Student: Which surface of the target does the binder cover?

Tutor: The target is a DUF3168 domain-containing protein from Microbulbifer, and the binder lies across two of its helices and the neighbouring loop and strand, a patch with greasy side chains and some charged ones. All structures and effects on binding here are computed estimates, not measurements.

Student: The target sequence is: MIEQSLTTWLRALGATSVRPLFLQVDDAMPGITYTPVAERSSLGIDGTPDTQVSQIQIDVWALSYNDVKSLAQSVMDLNGFAGDFSGLHVGLVEAARNFEDFDAETRRYRVSIDLTIYS

The starting binder, a 77-residue minibinder, is: MSEFMLRLAQRLIEAAREEGNEAGARAIEQAKRDYANDPSKEKGEELLRTARRAFPDAENEPEVAAVIMLLEYAVNN

The predicted pose of the binder on its target:
Amino acid sequence: MIEQSLTTWLRALGATSVRPLFLQVDDAMPGITYTPVAERSSLGIDGTPDTQVSQIQIDVWALSYNDVKSLAQSVMDLNGFAGDFSGLHVGLVEAARNFEDFDAETRRYRVSIDLTIYS
Amino acid sequence: MSEFMLRLAQRLIEAAREEGNEAGARAIEQAKRDYANDPSKEKGEELLRTARRAFPDAENEPEVAAVIMLLEYAVNN
Repeated sequence: MIEQSLTTWLRALGATSVRPLFLQVDDAMPGITYTPVAERSSLGIDGTPDTQVSQIQIDVWALSYNDVKSLAQSVMDLNGFAGDFSGLHVGLVEAARNFEDFDAETRRYRVSIDLTIYS
Repeated sequence: MSEFMLRLAQRLIEAAREEGNEAGARAIEQAKRDYANDPSKEKGEELLRTARRAFPDAENEPEVAAVIMLLEYAVNN
């Protein structure tokens, strides 16, 4: 399943906490949340072989601006990846920065990144 | 890509030390320094070889295996 592989990748990049959707208040920082947005088969106009396309929003959270930017850059460095990982064949990973903000209530910085994984 | 390689190497150094593998950590540190001073494919390949030697059972450590696979990707691209 792509979520298990994704969680492993995100921990390998340096995330201390990796959670779907949201982090708990006591989760150790830096943390990453992932939110599956869409999953579909990509079929060509001529009925070419399908590719599974997974669109996932990645939010990187940290207590300092430098930490959040550093981990976010590591996620962005997945852009262009292709290969086999844990039994999952990945044809391409696309990564694009979406936005940055600061959550005043938790005092955490966030960088949001959109991943598209063709597998 | 050279900064990505250095971050991956640092992750492996940390993993080796968490496992008590100081010899592996020091070997990766040296290979990382060599790559930082000369970010060539040859030095990247030596870093990858050093990482594999330090983690001969990486298949049983999914996060380490992931870092090594990303390192291989970075060396070859």

The first trial combines Ala66→His and Leu70→Ile. If built, would this variant beat the starting design?

Tutor: Probably not; it is predicted to fall short. In the binder's fourth helix, Ala66 rests against target Phe85 and Leu70 against target Phe81. The variant has no reliable placement on the target, and this trial cannot separate the two changes.

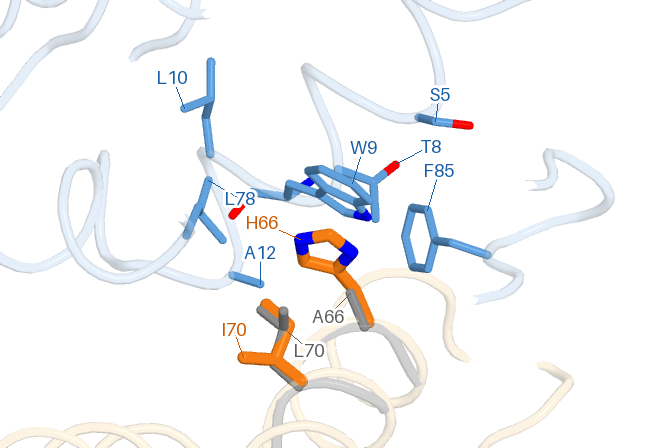
Ala66→His and Leu70→Ile laid onto the earlier pose near target Trp9, Leu78 and Phe85, with old side chains gray, new ones orange and target residues blue. In every panel, a dashed line is a polar contact in that particular model; the text goes by what most predictions agree on, which may be fewer bonds.

Student: Tell me whether Ala66→Lys affects binding.

Tutor: It seems to: predicted binding weakens. Alanine's methyl group meets target Phe85, whereas with lysine the complex becomes uncertain. A long, charged side chain may fit poorly beside that ring.

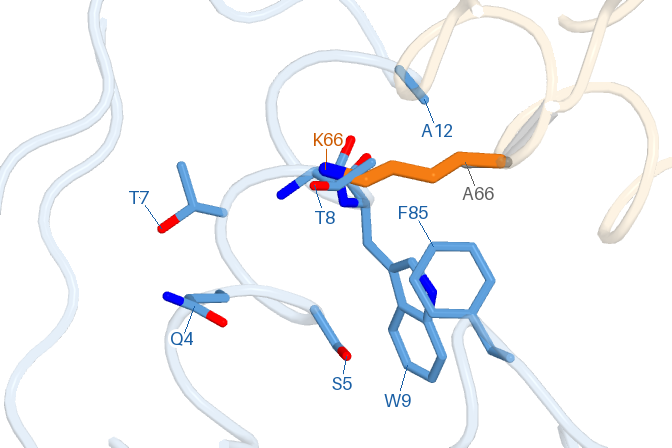
Ala66→Lys laid onto the earlier pose near target Thr8, Trp9 and Phe85.

Student: Do Arg7→Asn and Glu63→Trp together strengthen or weaken the complex?

Tutor: They are predicted to weaken it. Arg7, in the binder's first helix, hydrogen-bonds to target Ser74 and forms a salt bridge with target Asp77. Glu63, in the fourth, pairs with target Arg11. The variant removes both charges and has no dependable pose, though either change could be responsible.

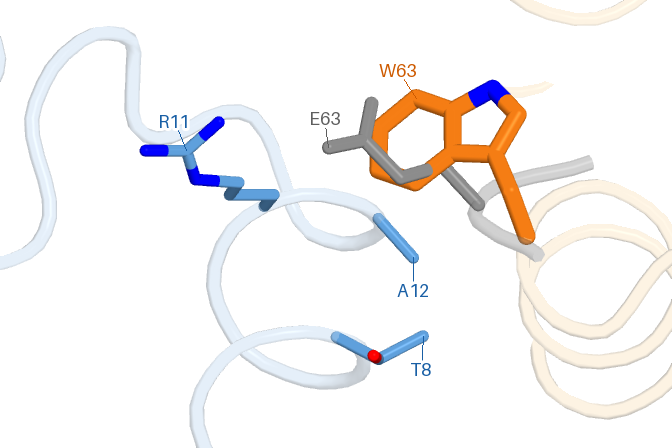
Glu63→Trp beside target Thr8, Arg11 and Ala12.

Student: Is Phe4→Met an upgrade?

Tutor: No, more of a sidegrade in the predictions. Phe4, in the first helix, leans on target Leu13 and Asp77; methionine keeps only Leu13. Binder Met1 picks up Asp77 and Arg7 reaches Leu13, but Arg7 loses its bond to Ser74 and Glu63 fits less closely against target Arg11. The gains and losses may cancel, and Phe4 stays.

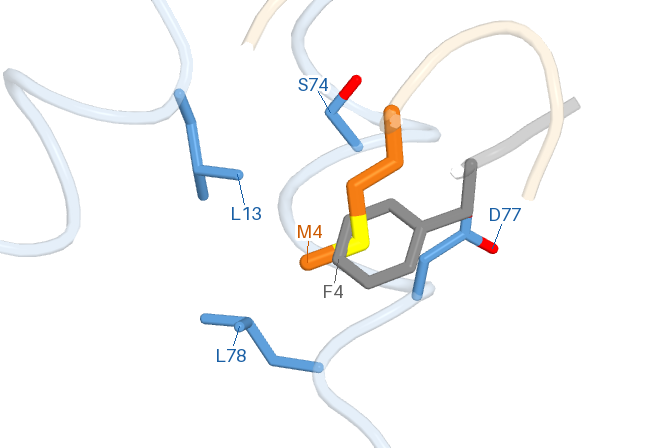
Phe4→Met near target Leu13, Ser74 and Asp77.

Student: Would a Phe4→Tyr variant beat the best design so far?

Tutor: Probably not; it is expected to bind less well. Tyrosine adds just a hydroxyl to the ring touching target Leu13 and Asp77, yet no trustworthy arrangement emerges. Perhaps that spot tolerates a polar group poorly.

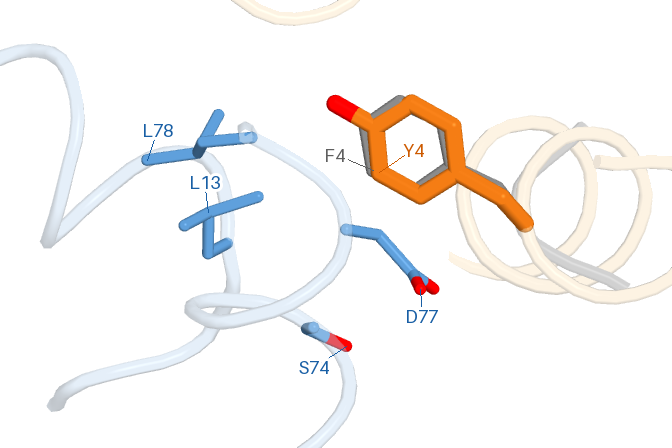
Phe4→Tyr near target Leu13, Asp77 and Leu78.

Student: Does Pro62→Ala affect binding?

Tutor: It doesn't appear to in the predictions. Proline and alanine alike only graze target Thr8 from the fourth helix, so little seems at stake. The change is not kept.

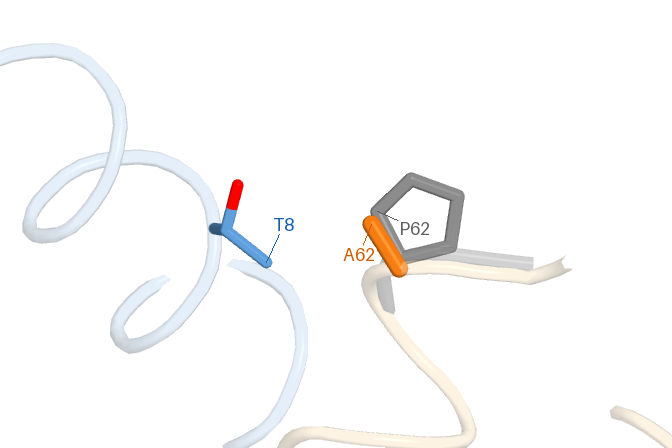
Pro62→Ala beside target Thr8.

Student: Do Phe4→Tyr and Arg11→Asn in the binder strengthen or weaken the complex?

Tutor: The prediction is that they weaken it. Binder Arg11, in the first helix, lies against target Gly14, and Phe4 against Leu13 and Asp77; the variant's position is unclear. Tyrosine already fares poorly alone, so this says little about asparagine.

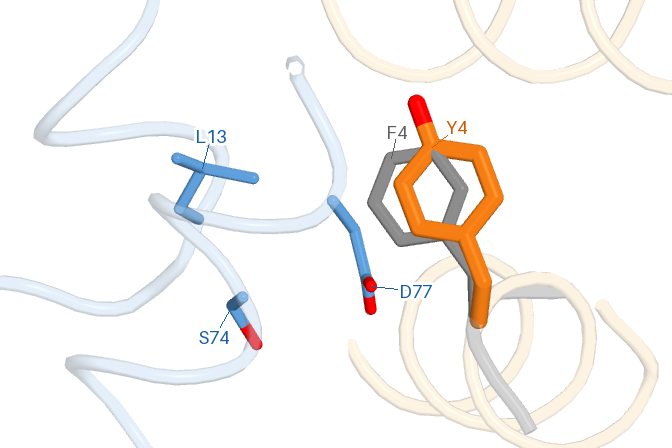
Phe4→Tyr laid onto the earlier pose near target Leu13, Ser74 and Asp77.

Student: Is Leu70→Ile by itself an upgrade?

Tutor: No, a predicted sidegrade, so leucine stays. The side chain trades target Phe81 for Leu78, one greasy partner for another. That points to histidine as the likelier problem in the first trial, consistent with position 66 needing something small.

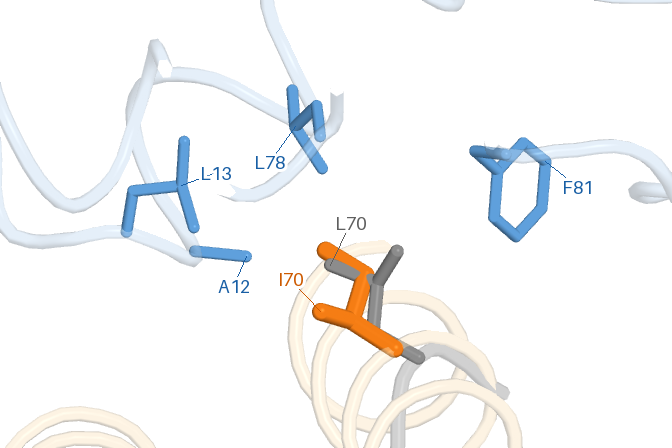
Leu70→Ile near target Leu13, Leu78 and Phe81.

Student: If a Phe4→Glu variant were built, would it outdo the best design so far?

Tutor: Probably not; predicted binding falls short, with no convincing pose. Glutamate would put a negative charge near target Asp77 and remove the ring covering Leu13. Together with methionine and tyrosine, this suggests a preference for nonpolar side chains here.

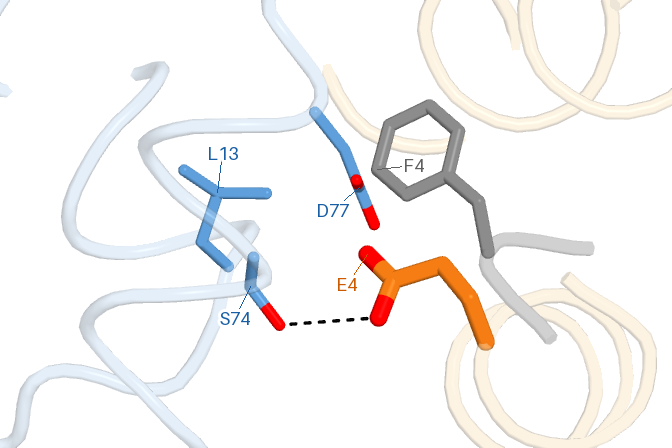
Phe4→Glu near target Leu13, Ser74 and Asp77.

Student: Tell me whether Met69→Gln with Leu70→Phe affects binding.

Tutor: It seems to: predicted binding improves greatly, and this becomes the best design so far. Where Leu70 met only target Phe81, phenylalanine nestles among Trp9, Leu13, Leu78 and Phe81. Next door, Gln69 keeps methionine's contacts with target Phe81 and Phe85 and adds a hydrogen bond to the backbone of Asp84. Elsewhere, binder Arg11 gains a bond to the backbone of target Ala12, while binder Tyr73 loses one to that of Phe81. A better-filled hydrophobic pocket and the new bonds could both help; neither change can be credited alone.

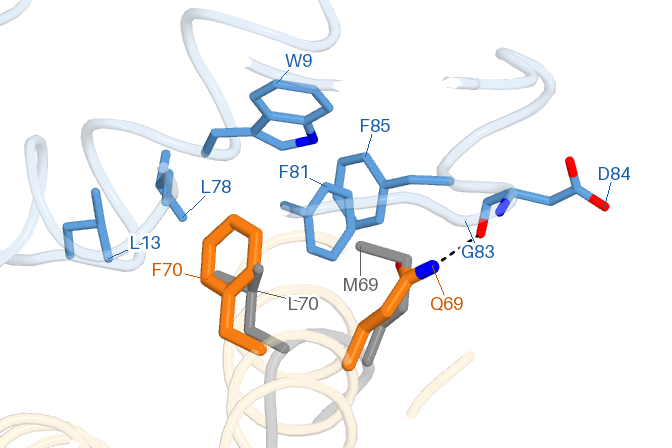
Met69→Gln and Leu70→Phe among target Trp9, Leu13, Leu78, Phe81, Asp84 and Phe85.

Student: Does Arg11→Trp in the binder strengthen or weaken the complex?

Tutor: It weakens the modelled complex greatly. The arginine now hydrogen-bonds to the backbone of target Arg11 and Ala12 and touches Gly14. With tryptophan, the binder has no clear placement. A rigid ring probably cannot replace arginine's flexible reach and multiple hydrogen-bond donors.

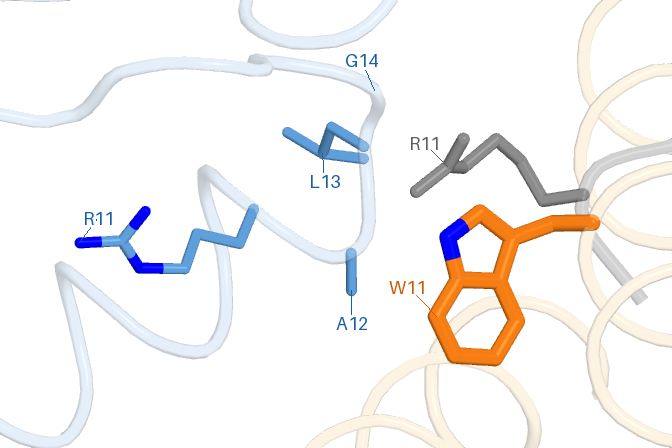
Binder Arg11→Trp beside target Arg11, Ala12, Leu13 and Gly14.

Student: Is Tyr73→Phe an upgrade?

Tutor: Yes, a predicted upgrade, and it is carried forward. In the best design so far, this fourth-helix tyrosine lies on target Gly80 and Phe81 and hydrogen-bonds to the backbone of Asn79. Phenylalanine gives up that bond, keeps Gly80 and Phe81, and reaches Leu78, while binder Gln69 loses touch with Phe85. The added hydrophobic contact may be worth more than the hydroxyl.

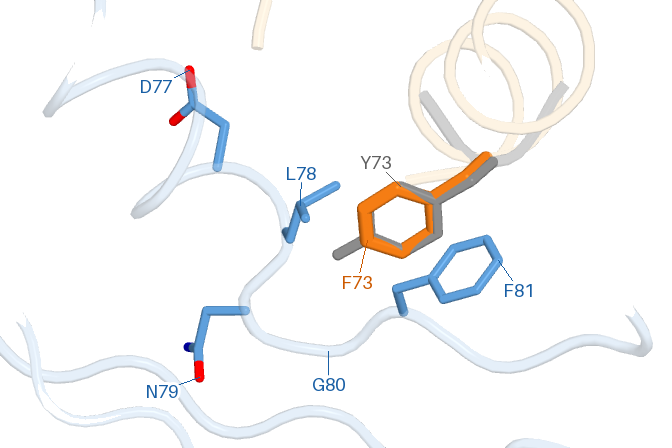
Tyr73→Phe near target Leu78, Asn79, Gly80 and Phe81.

Student: Would a Met1→Asn variant beat the best design so far?

Tutor: Probably not; they are predicted to be even, so Met1 stays. At the binder's tip, methionine brushes target Asp77, while asparagine hydrogen-bonds to it. A bond from a loose end, competing with water, may add little.

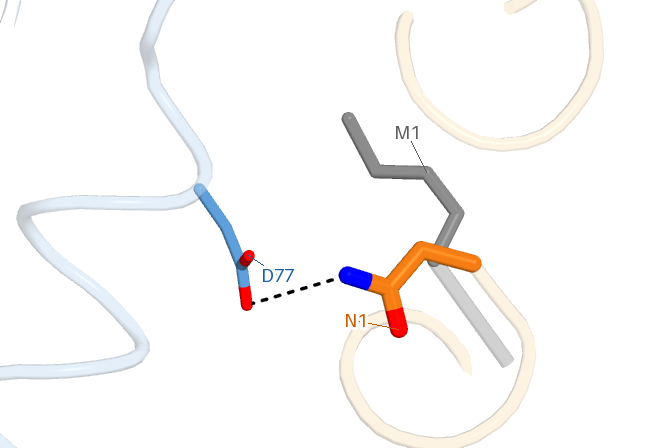
Met1→Asn beside target Asp77.

Student: Does Glu63→Asn affect binding?

Tutor: It seems to: computed binding weakens. Glutamate lies against target Arg11, while the shorter, neutral asparagine only skims Thr8, Arg11 and Ala12. Reach and a complementary charge both plausibly matter.

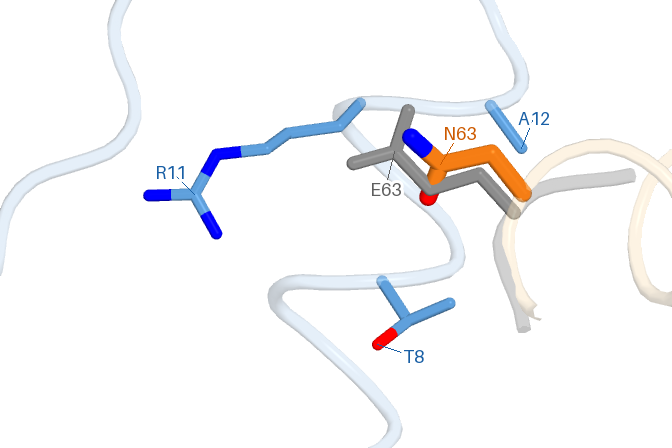
Glu63→Asn near target Thr8, Arg11 and Ala12.

Student: Does Phe70→Trp strengthen or weaken the complex?

Tutor: It is predicted to weaken it greatly. Tryptophan retains target Trp9, Leu13, Leu78 and Phe81 and adds Ala12, but binder Arg7 loses contact with Gln73, and binder Phe73 with Leu78. The larger ring may overfill the pocket and disturb its neighbours.

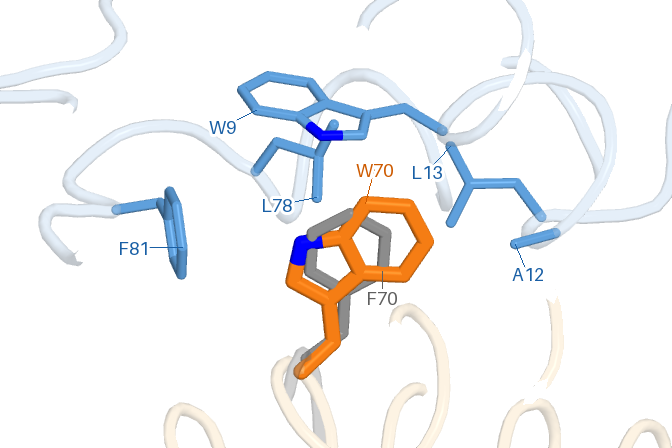
Phe70→Trp among target Trp9, Ala12, Leu13, Leu78 and Phe81.

Student: Is Val75→Leu an upgrade?

Tutor: Yes, a predicted upgrade, and it is kept. Neither residue, late in the fourth helix, makes lasting contact with the target, so contacts don't explain it. Leucine suits helices better than valine and might steady the binder.

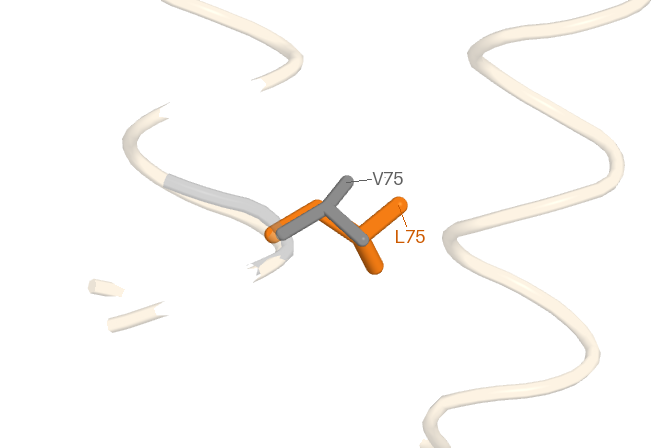
Val75→Leu, with no target residue close enough to be drawn.

Student: Which design is best overall?

Tutor: The one carrying Met69→Gln, Leu70→Phe, Tyr73→Phe and Val75→Leu. It has a confidently modelled interface and is predicted to bind far better than the start.

Its sequence is: MSEFMLRLAQRLIEAAREEGNEAGARAIEQAKRDYANDPSKEKGEELLRTARRAFPDAENEPEVAAVIQFLEFALNN

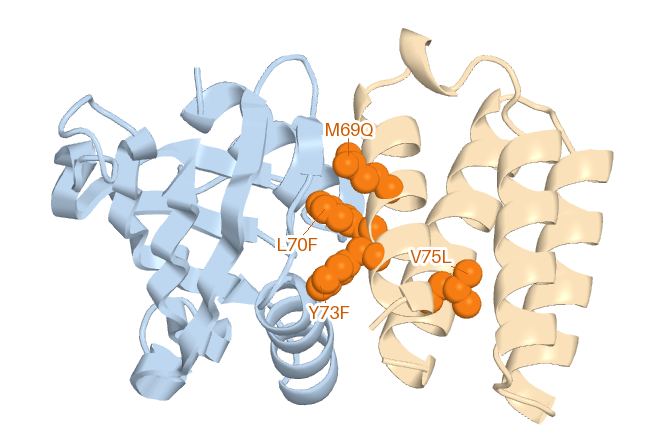
The final complex, with the target pale blue, the binder pale orange and side chains that differ from the start as orange spheres.

Student: What does this target want from a binder?

Tutor: The predictions favor a hydrophobic centre: binder Phe70 among target Trp9, Leu13, Leu78 and Phe81, with Phe73 alongside. Around it, they favor phenylalanine or methionine at binder position 4, a small residue at 66, and leucine at 75, away from the interface.

At the rim, they favor long polar side chains: binder Arg11 reaching the target backbone and Glu63 facing target Arg11. Binder Arg7 pairs with target Asp77 and Gln69 bonds to the backbone of Asp84, though neither is changed in isolation.

They argue against tryptophan at binder positions 11 and 70, tyrosine or glutamate at 4, lysine and probably histidine at 66, and asparagine at 63.